The surface this nanobody covers on Cmr5, a bacterial protein of type III-B CRISPR systems, is mostly helical. Stretches near the two ends of the chain form a patch of aromatic and aliphatic side chains, with lysines, arginines and acidic residues among them.

Target sequence: MQTQDQKRAKDAYDKVKELSPDRQSKFKTLALKFPSMVLQCGVLQGLAFQQKENKGIFSELDDWLCNKSDLAWGGIQRKNIVDRLCDKKMDISRYRLITREAVAYGTWLKRAAEVLLREVRTEN

Starting nanobody: EVQLVESGGGLVQAGGSLRLSCAASGSILSDDIIGWYRQAPGKQRVVVASIIIGGLTYYSNSVKGRFTISRDNAKNTVYLQMNSLKPEDTAVYYCWLLRQGSGDYWGQGTQVTVSS

Predicted starting complex, target first:
Amino acid sequence: MQTQDQKRAKDAYDKVKELSPDRQSKFKTLALKFPSMVLQCGVLQGLAFQQKENKGIFSELDDWLCNKSDLAWGGIQRKNIVDRLCDKKMDISRYRLITREAVAYGTWLKRAAEVLLREVRTEN
Amino acid sequence: EVQLVESGGGLVQAGGSLRLSCAASGSILSDDIIGWYRQAPGKQRVVVASIIIGGLTYYSNSVKGRFTISRDNAKNTVYLQMNSLKPEDTAVYYCWLLRQGSGDYWGQGTQVTVSS
């Protein structure tokens, strides 16, 4: 039996291990910044920023939050995570759960990048 | 603060085995990532194996099935069992630990040389 944190860690390591070379530098740069970005600016702003970054980390964040986490998504399927956060039915309790999950998973993406992409140079 | 000391390196013929040990001076925390990197001559340092939260392990593709990482919490020691060694495994092997909030810690390295 795996804890939720073990599932986050495994998914993050699997995704980072499989990154194509042309994604590695930008991925590392954005993964290292994401948890603090959420803490400073909020989860919607953090994810929206990541959504705009081609070859960044958004697809991995979106996949985990929408498809692989234990978050419940009644009635808001078939949308990316940013669109789900902007839905009229979004409430503060769910927003807080999503924030906790984004930080928890994002922290494992950061740690996986620190381990697997150590010698990769970061970008601006 | 953690100090890491590697041992068990040496010269071995291809097909042979070695067991590396890494003794930690302080406690290894449950959310620490600990493992092994190696650096071959003229190449970048790369991850070989790591132990992640809850005993979850990761191996690079080049060593999967041949190397096994394990830990002994009572001794604050991490091991790398290296089987079916190849000349390509020749490198300096570093014990390494990543701690949330503190960054990483490195051992001084132990040489492994695999002869044909």
């Amino acid at each position: 039996m795996q804890t939720q944190d073990q599932k986050r860690a495994k998914d993050a390591y699997d995704k980072v291990k499989e990154l194509s070379p042309d994604r590695q530098s930008k991925f590392k740069t954005l993964a290292l910044k994401f948890p603090s970005m959420v803490l400073q600016c909020g989860v919607l702003q953090g994810l929206a920023f990541q959504q705009k970054e081609n070859k960044g980390i958004f697809s991995e964040l979106d996949d985990w939050l929408c498809n692989k986490s234990d978050l419940a998504w009644g009635g808001i399927q078939r949308k990316n995570i940013v669109d789900r956060l902007c839905d009229k039915k979004m409430d503060i309790s769910r927003y807080r759960l999503i924030t906790r999950e984004a930080v928890a998973y994002g922290t494992w993406l950061k740690r996986a990048a620190e381990v697997l992409l150590r010698e990769v140079r970061t970008e601006n | 603060e953690v100090q890491l000391v590697e041992s068990g390196g040496g010269l071995v013929q291809a097909g042979g085995s070695l067991r590396l040990s890494c003794a930690a001076s302080g406690s290894i925390l449950s959310d620490d990532i600990i493992g092994w990197y190696r650096q071959a001559p003229g190449k970048q340092r790369v991850v070989v194996a790591s132990i992640i939260i809850g005993g979850l392990t990761y191996y690079s593709n080049s060593v999967k099935g041949r190397f096994t990482i394990s830990r002994d919490n009572a001794k604050n020691t991490v091991y790398l069992q290296m089987n079916s060694l190849k000349p390509e495994d020749t490198a300096v092997y570093y014990c390494w630990l990543l701690r949330q909030g503190s960054g990483d810690y490195w051992g001084q390295g132990t040489q492994v040389t695999v002869s044909s």

Numbering runs sequentially along each chain, not by an antibody scheme. Initially, the binder's CDR2 lies against target Tyr13, Trp108 and their neighbours, CDR1 meets target Arg111, and CDR3 and framework residues gather around target Val115 and Arg118. Every structure and outcome here comes from computer prediction, with nothing measured in an experiment. Each round modifies the best design so far.

Round 1 pairs Tyr58Phe with Gln100Phe, for a large predicted loss. Binder Tyr58 in CDR2 rests against target Tyr13 and Lys17, while Gln100 in CDR3 only grazes target Thr107 and Arg111. The variant cannot be placed reliably on the target, and neither substitution can be blamed separately.

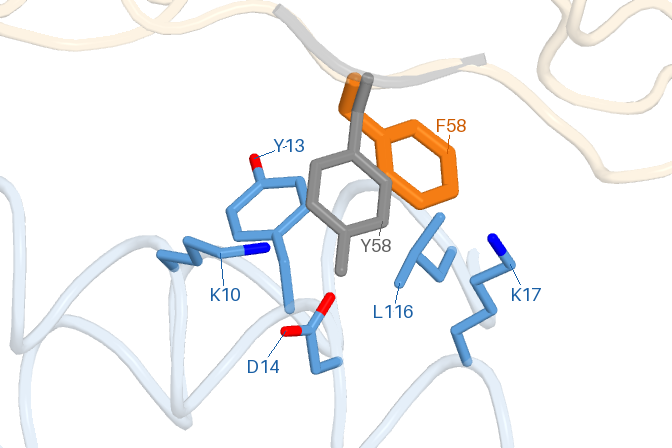
Tyr58Phe near target Tyr13 and Lys17, with the old side chain gray, the new one orange and target residues blue. Only one of the repeated predictions is pictured each time, with dashes for its possible hydrogen bonds; the text counts only contacts that most of the models share.

In round 2, Ile53Gln is predicted to be very harmful. This CDR2 isoleucine sits against target Asp5, Gln6 and Trp108, and with glutamine no dependable binding mode emerges. A polar amide is probably a poor replacement for branched hydrocarbon beside the tryptophan ring.

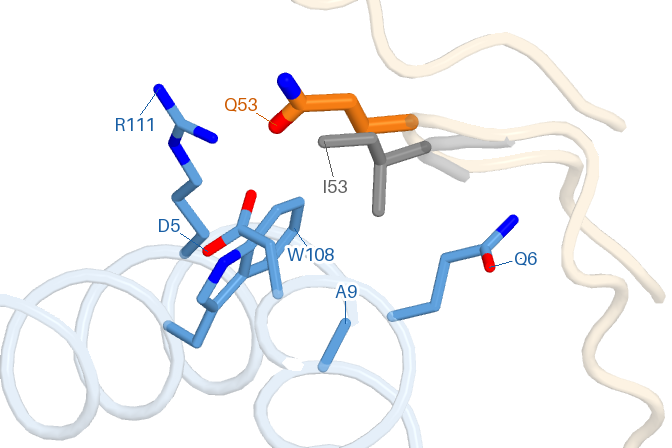
Ile53Gln beside target Asp5, Gln6 and Trp108.

Ile33Leu and Tyr58Trp, in round 3, bring a large predicted loss. Binder Ile33 in CDR1 touches target Arg111 and Val115. Its altered branching or the larger ring at binder position 58 could spoil the fit, but the modelled complex is too uncertain to say.

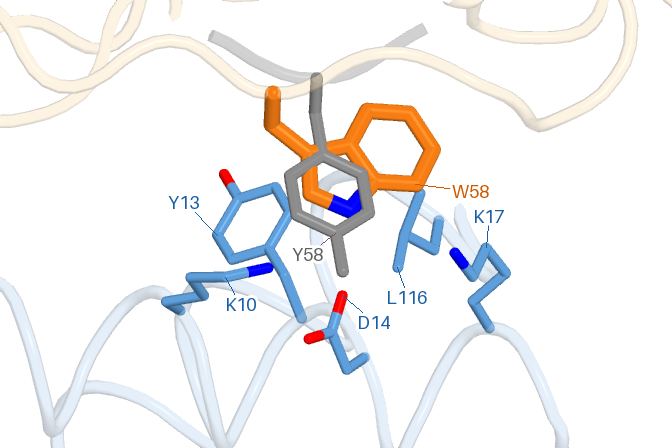
Tyr58Trp with target Tyr13, Lys17 and Leu116.

Round 4 tries Trp96Phe, a predicted gain that is carried forward. The CDR3 tryptophan contacts target Val115 and Arg118, whereas phenylalanine keeps only the valine. Binder Leu98 also gains a backbone hydrogen bond to target Arg111, suggesting that a smaller ring lets the loop settle more comfortably.

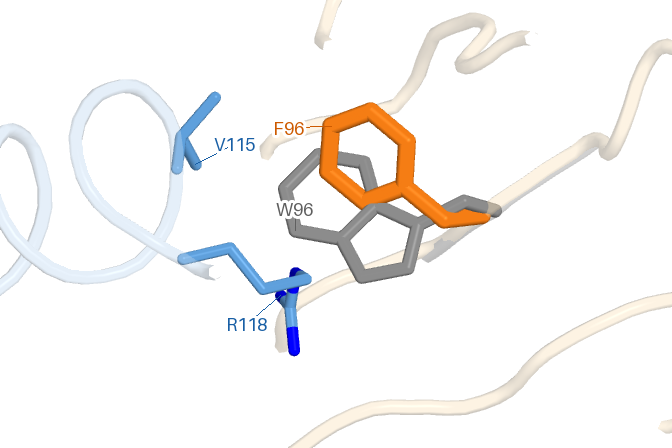
Trp96Phe next to target Val115 and Arg118.

Round 5 combines Ile53Thr, Tyr58Leu and Phe96Tyr, and the predicted loss is large. The substitutions add hydroxyls near target Trp108 and Val115 and remove a ring from beside target Tyr13. Any of these might weaken nonpolar packing, though there is no trustworthy structure to inspect.

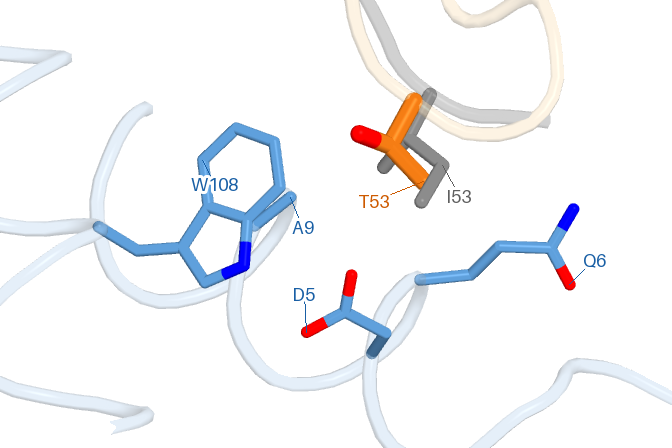
Ile53Thr among target Asp5, Gln6, Ala9 and Trp108.

Asp104Ala, in round 6, is predicted to be strongly harmful. The CDR3 aspartate forms a salt bridge with target Arg118, which alanine scarcely reaches. The binder's framework Tyr37 loses its hydrogen bond to that arginine too. A negative charge here appears to anchor this end of the interface.

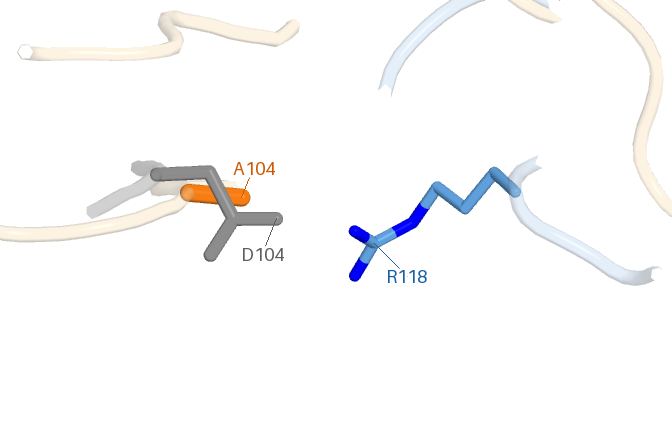
Asp104Ala opposite target Arg118.

Round 7 introduces Asp31Arg, Ile33Met and Asp104Trp, with a large predicted loss. The nanobody's placement becomes uncertain. Removing the acid that pairs with target Arg118 is a likely contributor, given round 6, but a new positive charge near target Arg111 or altered packing from the methionine could also matter.

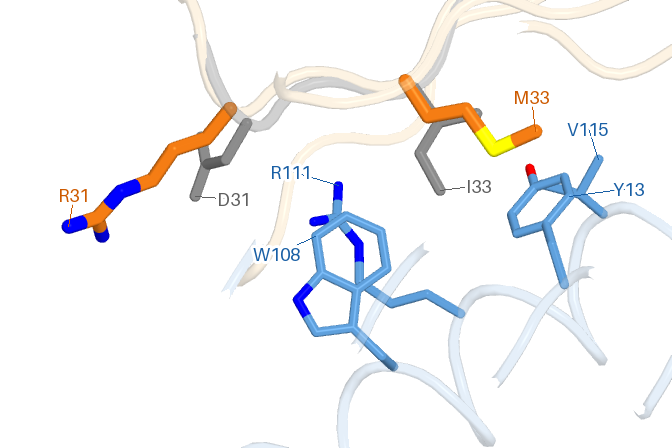
Ile33Met and Asp31Arg, laid onto the earlier design's pose, with target Trp108, Arg111 and Val115.

In round 8, Tyr58Asp is predicted to be helpful and is kept. Aspartate gives up tyrosine's contact with target Leu116 but stays against Tyr13 and Lys17, forming a salt bridge with the lysine. The backbone of binder Tyr59 now hydrogen-bonds to that lysine as well, and binder Leu56 reaches target Gln6. Charge pairing seems worth more here than a broad ring.

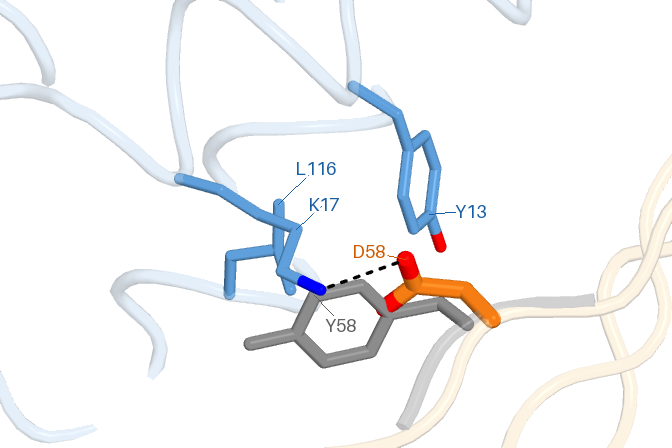
Tyr58Asp alongside target Tyr13, Lys17 and Leu116.

Round 9 makes Leu98Asn, and the resulting predicted gain is carried forward. Leucine in CDR3 merely leans on target Glu114. Asparagine retains the backbone bond, adds hydrogen bonds to target Arg111 and Glu114, and touches Val115. An amide both donates and accepts hydrogen bonds, which plausibly suits these oppositely charged neighbours. Binder Asp31 also gains a salt bridge to target Arg111, and binder Gln100 settles onto target Thr107 and Arg111, although binder Leu56 leaves target Gln6.

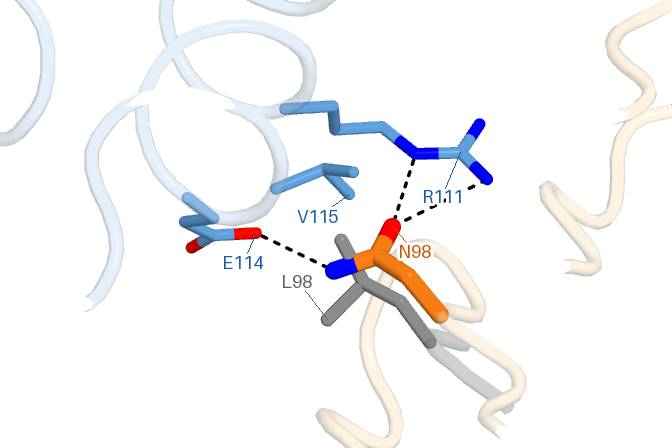
Leu98Asn with target Arg111, Glu114 and Val115.

Together, Asp31Glu and Leu56Phe give a predicted gain in round 10, and both stay. Glutamate keeps the backbone hydrogen bond to target Arg111 but loses the salt bridge and the contact with target Trp108. Phenylalanine in CDR2 lies on target Lys10, as leucine does. These contacts do not explain the gain.

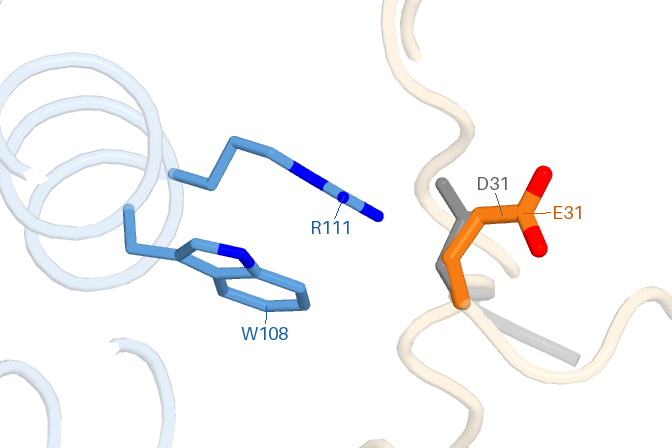
Asp31Glu near target Trp108 and Arg111.

Round 11 tests Asp104Glu, which is predicted to be harmless but no improvement, so aspartate remains. The longer acid preserves the salt bridge to target Arg118 while approaching the like-charged target Glu114. Charge appears to count for more than length at this position.

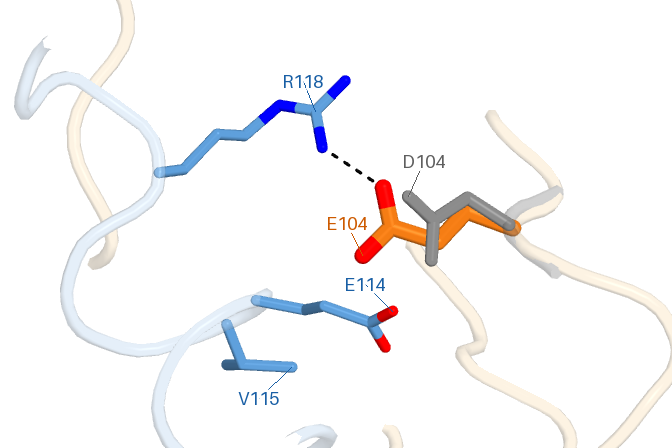
Asp104Glu beside target Glu114, Val115 and Arg118.

With Ile33Asp, round 12 produces a large predicted loss. In the best design so far, the isoleucine nestles against target Trp108, Arg111 and Val115, and the variant finds no reliable orientation. Stripping water from a carboxylate in this largely nonpolar spot probably costs more than the nearby arginine repays.

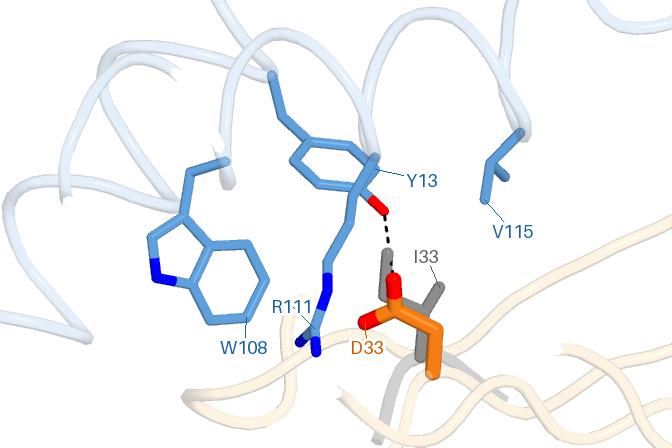
Ile33Asp among target Trp108, Arg111 and Val115.

Round 13 joins Ile52Tyr to Asp104Ser, a pair predicted to be very harmful. Tyrosine in CDR2 touches target Ala9 and Tyr13 just as isoleucine does. Serine, however, makes no lasting contact: target Arg118 loses its salt bridge and its hydrogen bond with binder Tyr37, and now has the positive binder Arg45 nearby. The resemblance to round 6 points to the missing acid, without clearing the tyrosine.

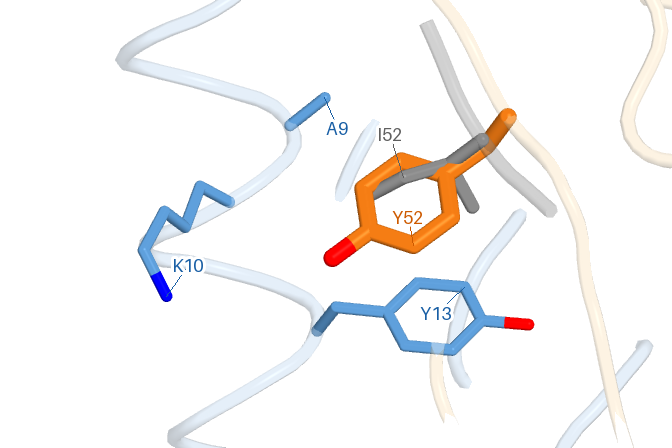
Ile52Tyr next to target Ala9, Lys10 and Tyr13.

Phe56Leu and Asn98His lead to a predicted loss in round 14. Leucine only brushes target Lys10, where phenylalanine makes firm contact, while histidine preserves the hydrogen bonds to target Arg111 and Glu114. Binder Ser50 gains contact with target Tyr13, and binder Asp58 comes near the like-charged target Asp14. Looser packing or repulsion may contribute, but the substitutions' effects cannot be separated.

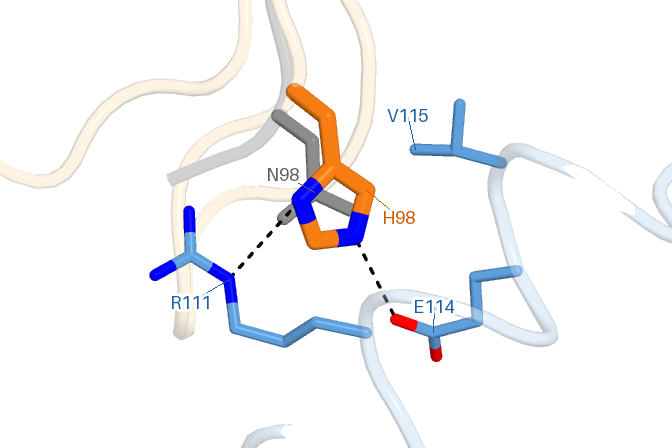
Asn98His with target Arg111, Glu114 and Val115.

Round 15 combines Ile52Trp, Phe96Leu and Asp104Glu for a predicted gain, and all are retained. Where isoleucine meets target Ala9 and Tyr13, tryptophan spans Tyr13, Trp108, Ala112 and Leu116. Leucine largely withdraws from target Val115, and glutamate maintains the bridge to target Arg118. Binder Phe56 gains packing on target Tyr13, binder Asp58 hydrogen-bonds to it in place of binder Ser50, and binder Glu31 reaches target Trp108. Binder Val47 loses contact with target Leu116, and binder Tyr37 loses its hydrogen bond to target Arg118, so that bond looks dispensable. The indole's reach across both helical stretches is an appealing explanation, though no variant isolates it.

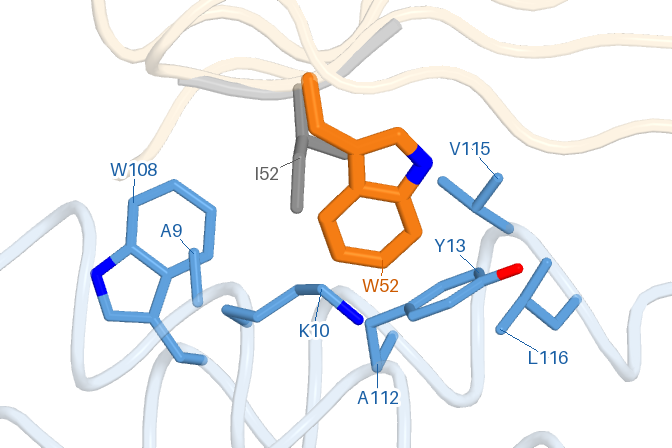
Ile52Trp amid target Tyr13, Trp108, Ala112 and Leu116.

In round 16, Glu31Leu, Asp58Trp and Arg99Glu are predicted to be severely harmful. No convincing complex is obtained. Tryptophan cannot reproduce aspartate's salt bridge to target Lys17, which may be part of the cause. The other substitutions both alter charge near target Arg111, although binder Arg99 has little direct contact to lose.

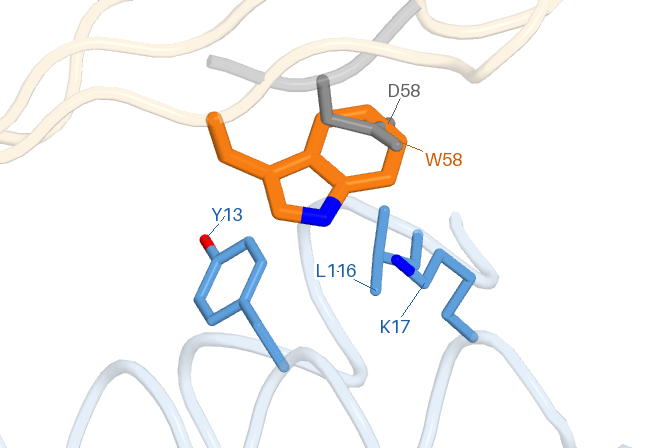
Asp58Trp near target Tyr13, Lys17 and Leu116.

Round 17 brings Asp32Ile, Leu96Met and Glu104Asp, and a large predicted loss. Binder positions 32 and 96 remain marginal to the interface, and the bridge to target Arg118 survives, so their own contacts offer little explanation. Elsewhere, binder Glu31 leaves target Trp108 and nears the like-charged target Asp5, binder Gln44 loses its hydrogen bond to target Glu119, and binder Asn98 loses packing against target Arg111. These shifts may outweigh some added CDR2 packing.

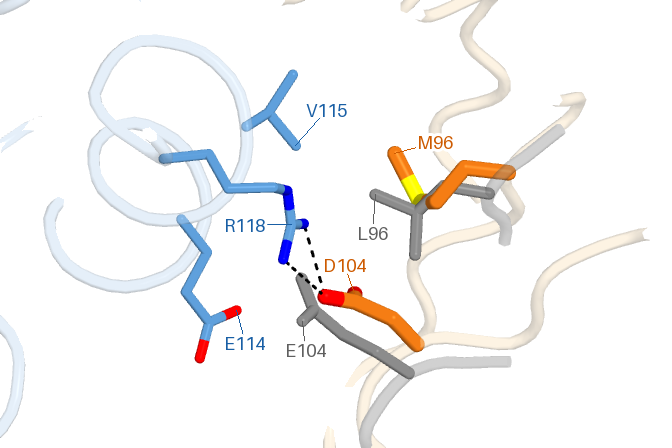
Glu104Asp and Leu96Met beside target Glu114, Val115 and Arg118.

The best design overall comes from round 15, with a confidently modelled interface and a large predicted gain over the start. It carries Asp31Glu, Ile52Trp, Leu56Phe, Tyr58Asp, Trp96Leu, Leu98Asn and Asp104Glu.

Final nanobody: EVQLVESGGGLVQAGGSLRLSCAASGSILSEDIIGWYRQAPGKQRVVVASIWIGGFTDYSNSVKGRFTISRDNAKNTVYLQMNSLKPEDTAVYYCLLNRQGSGEYWGQGTQVTVSS

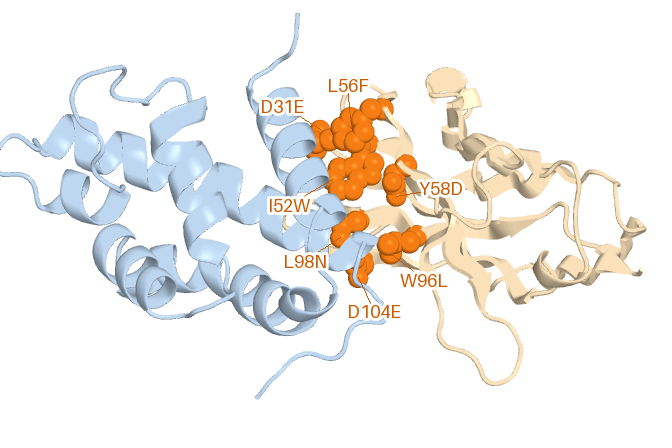
The whole final complex, with the target pale blue, the binder pale orange and side chains that differ from the start as orange spheres.

Against this surface, the predictions favor a nonpolar core flanked by matched polar partners. In the core, they favor isoleucine at binder positions 33 and 53, both touching target Trp108. Binder Trp52 and Phe56 extend the packing around target Tyr13, though their support comes only from combined substitutions, and binder position 96 prefers something smaller than tryptophan. Around the core, they favor aspartate at binder position 58 for target Lys17, asparagine at 98 for target Arg111 and Glu114, and an acid at 104 for target Arg118. The changes they most clearly discourage are a charge at binder position 33, a polar replacement at 53, and removal of the negative charge at 104.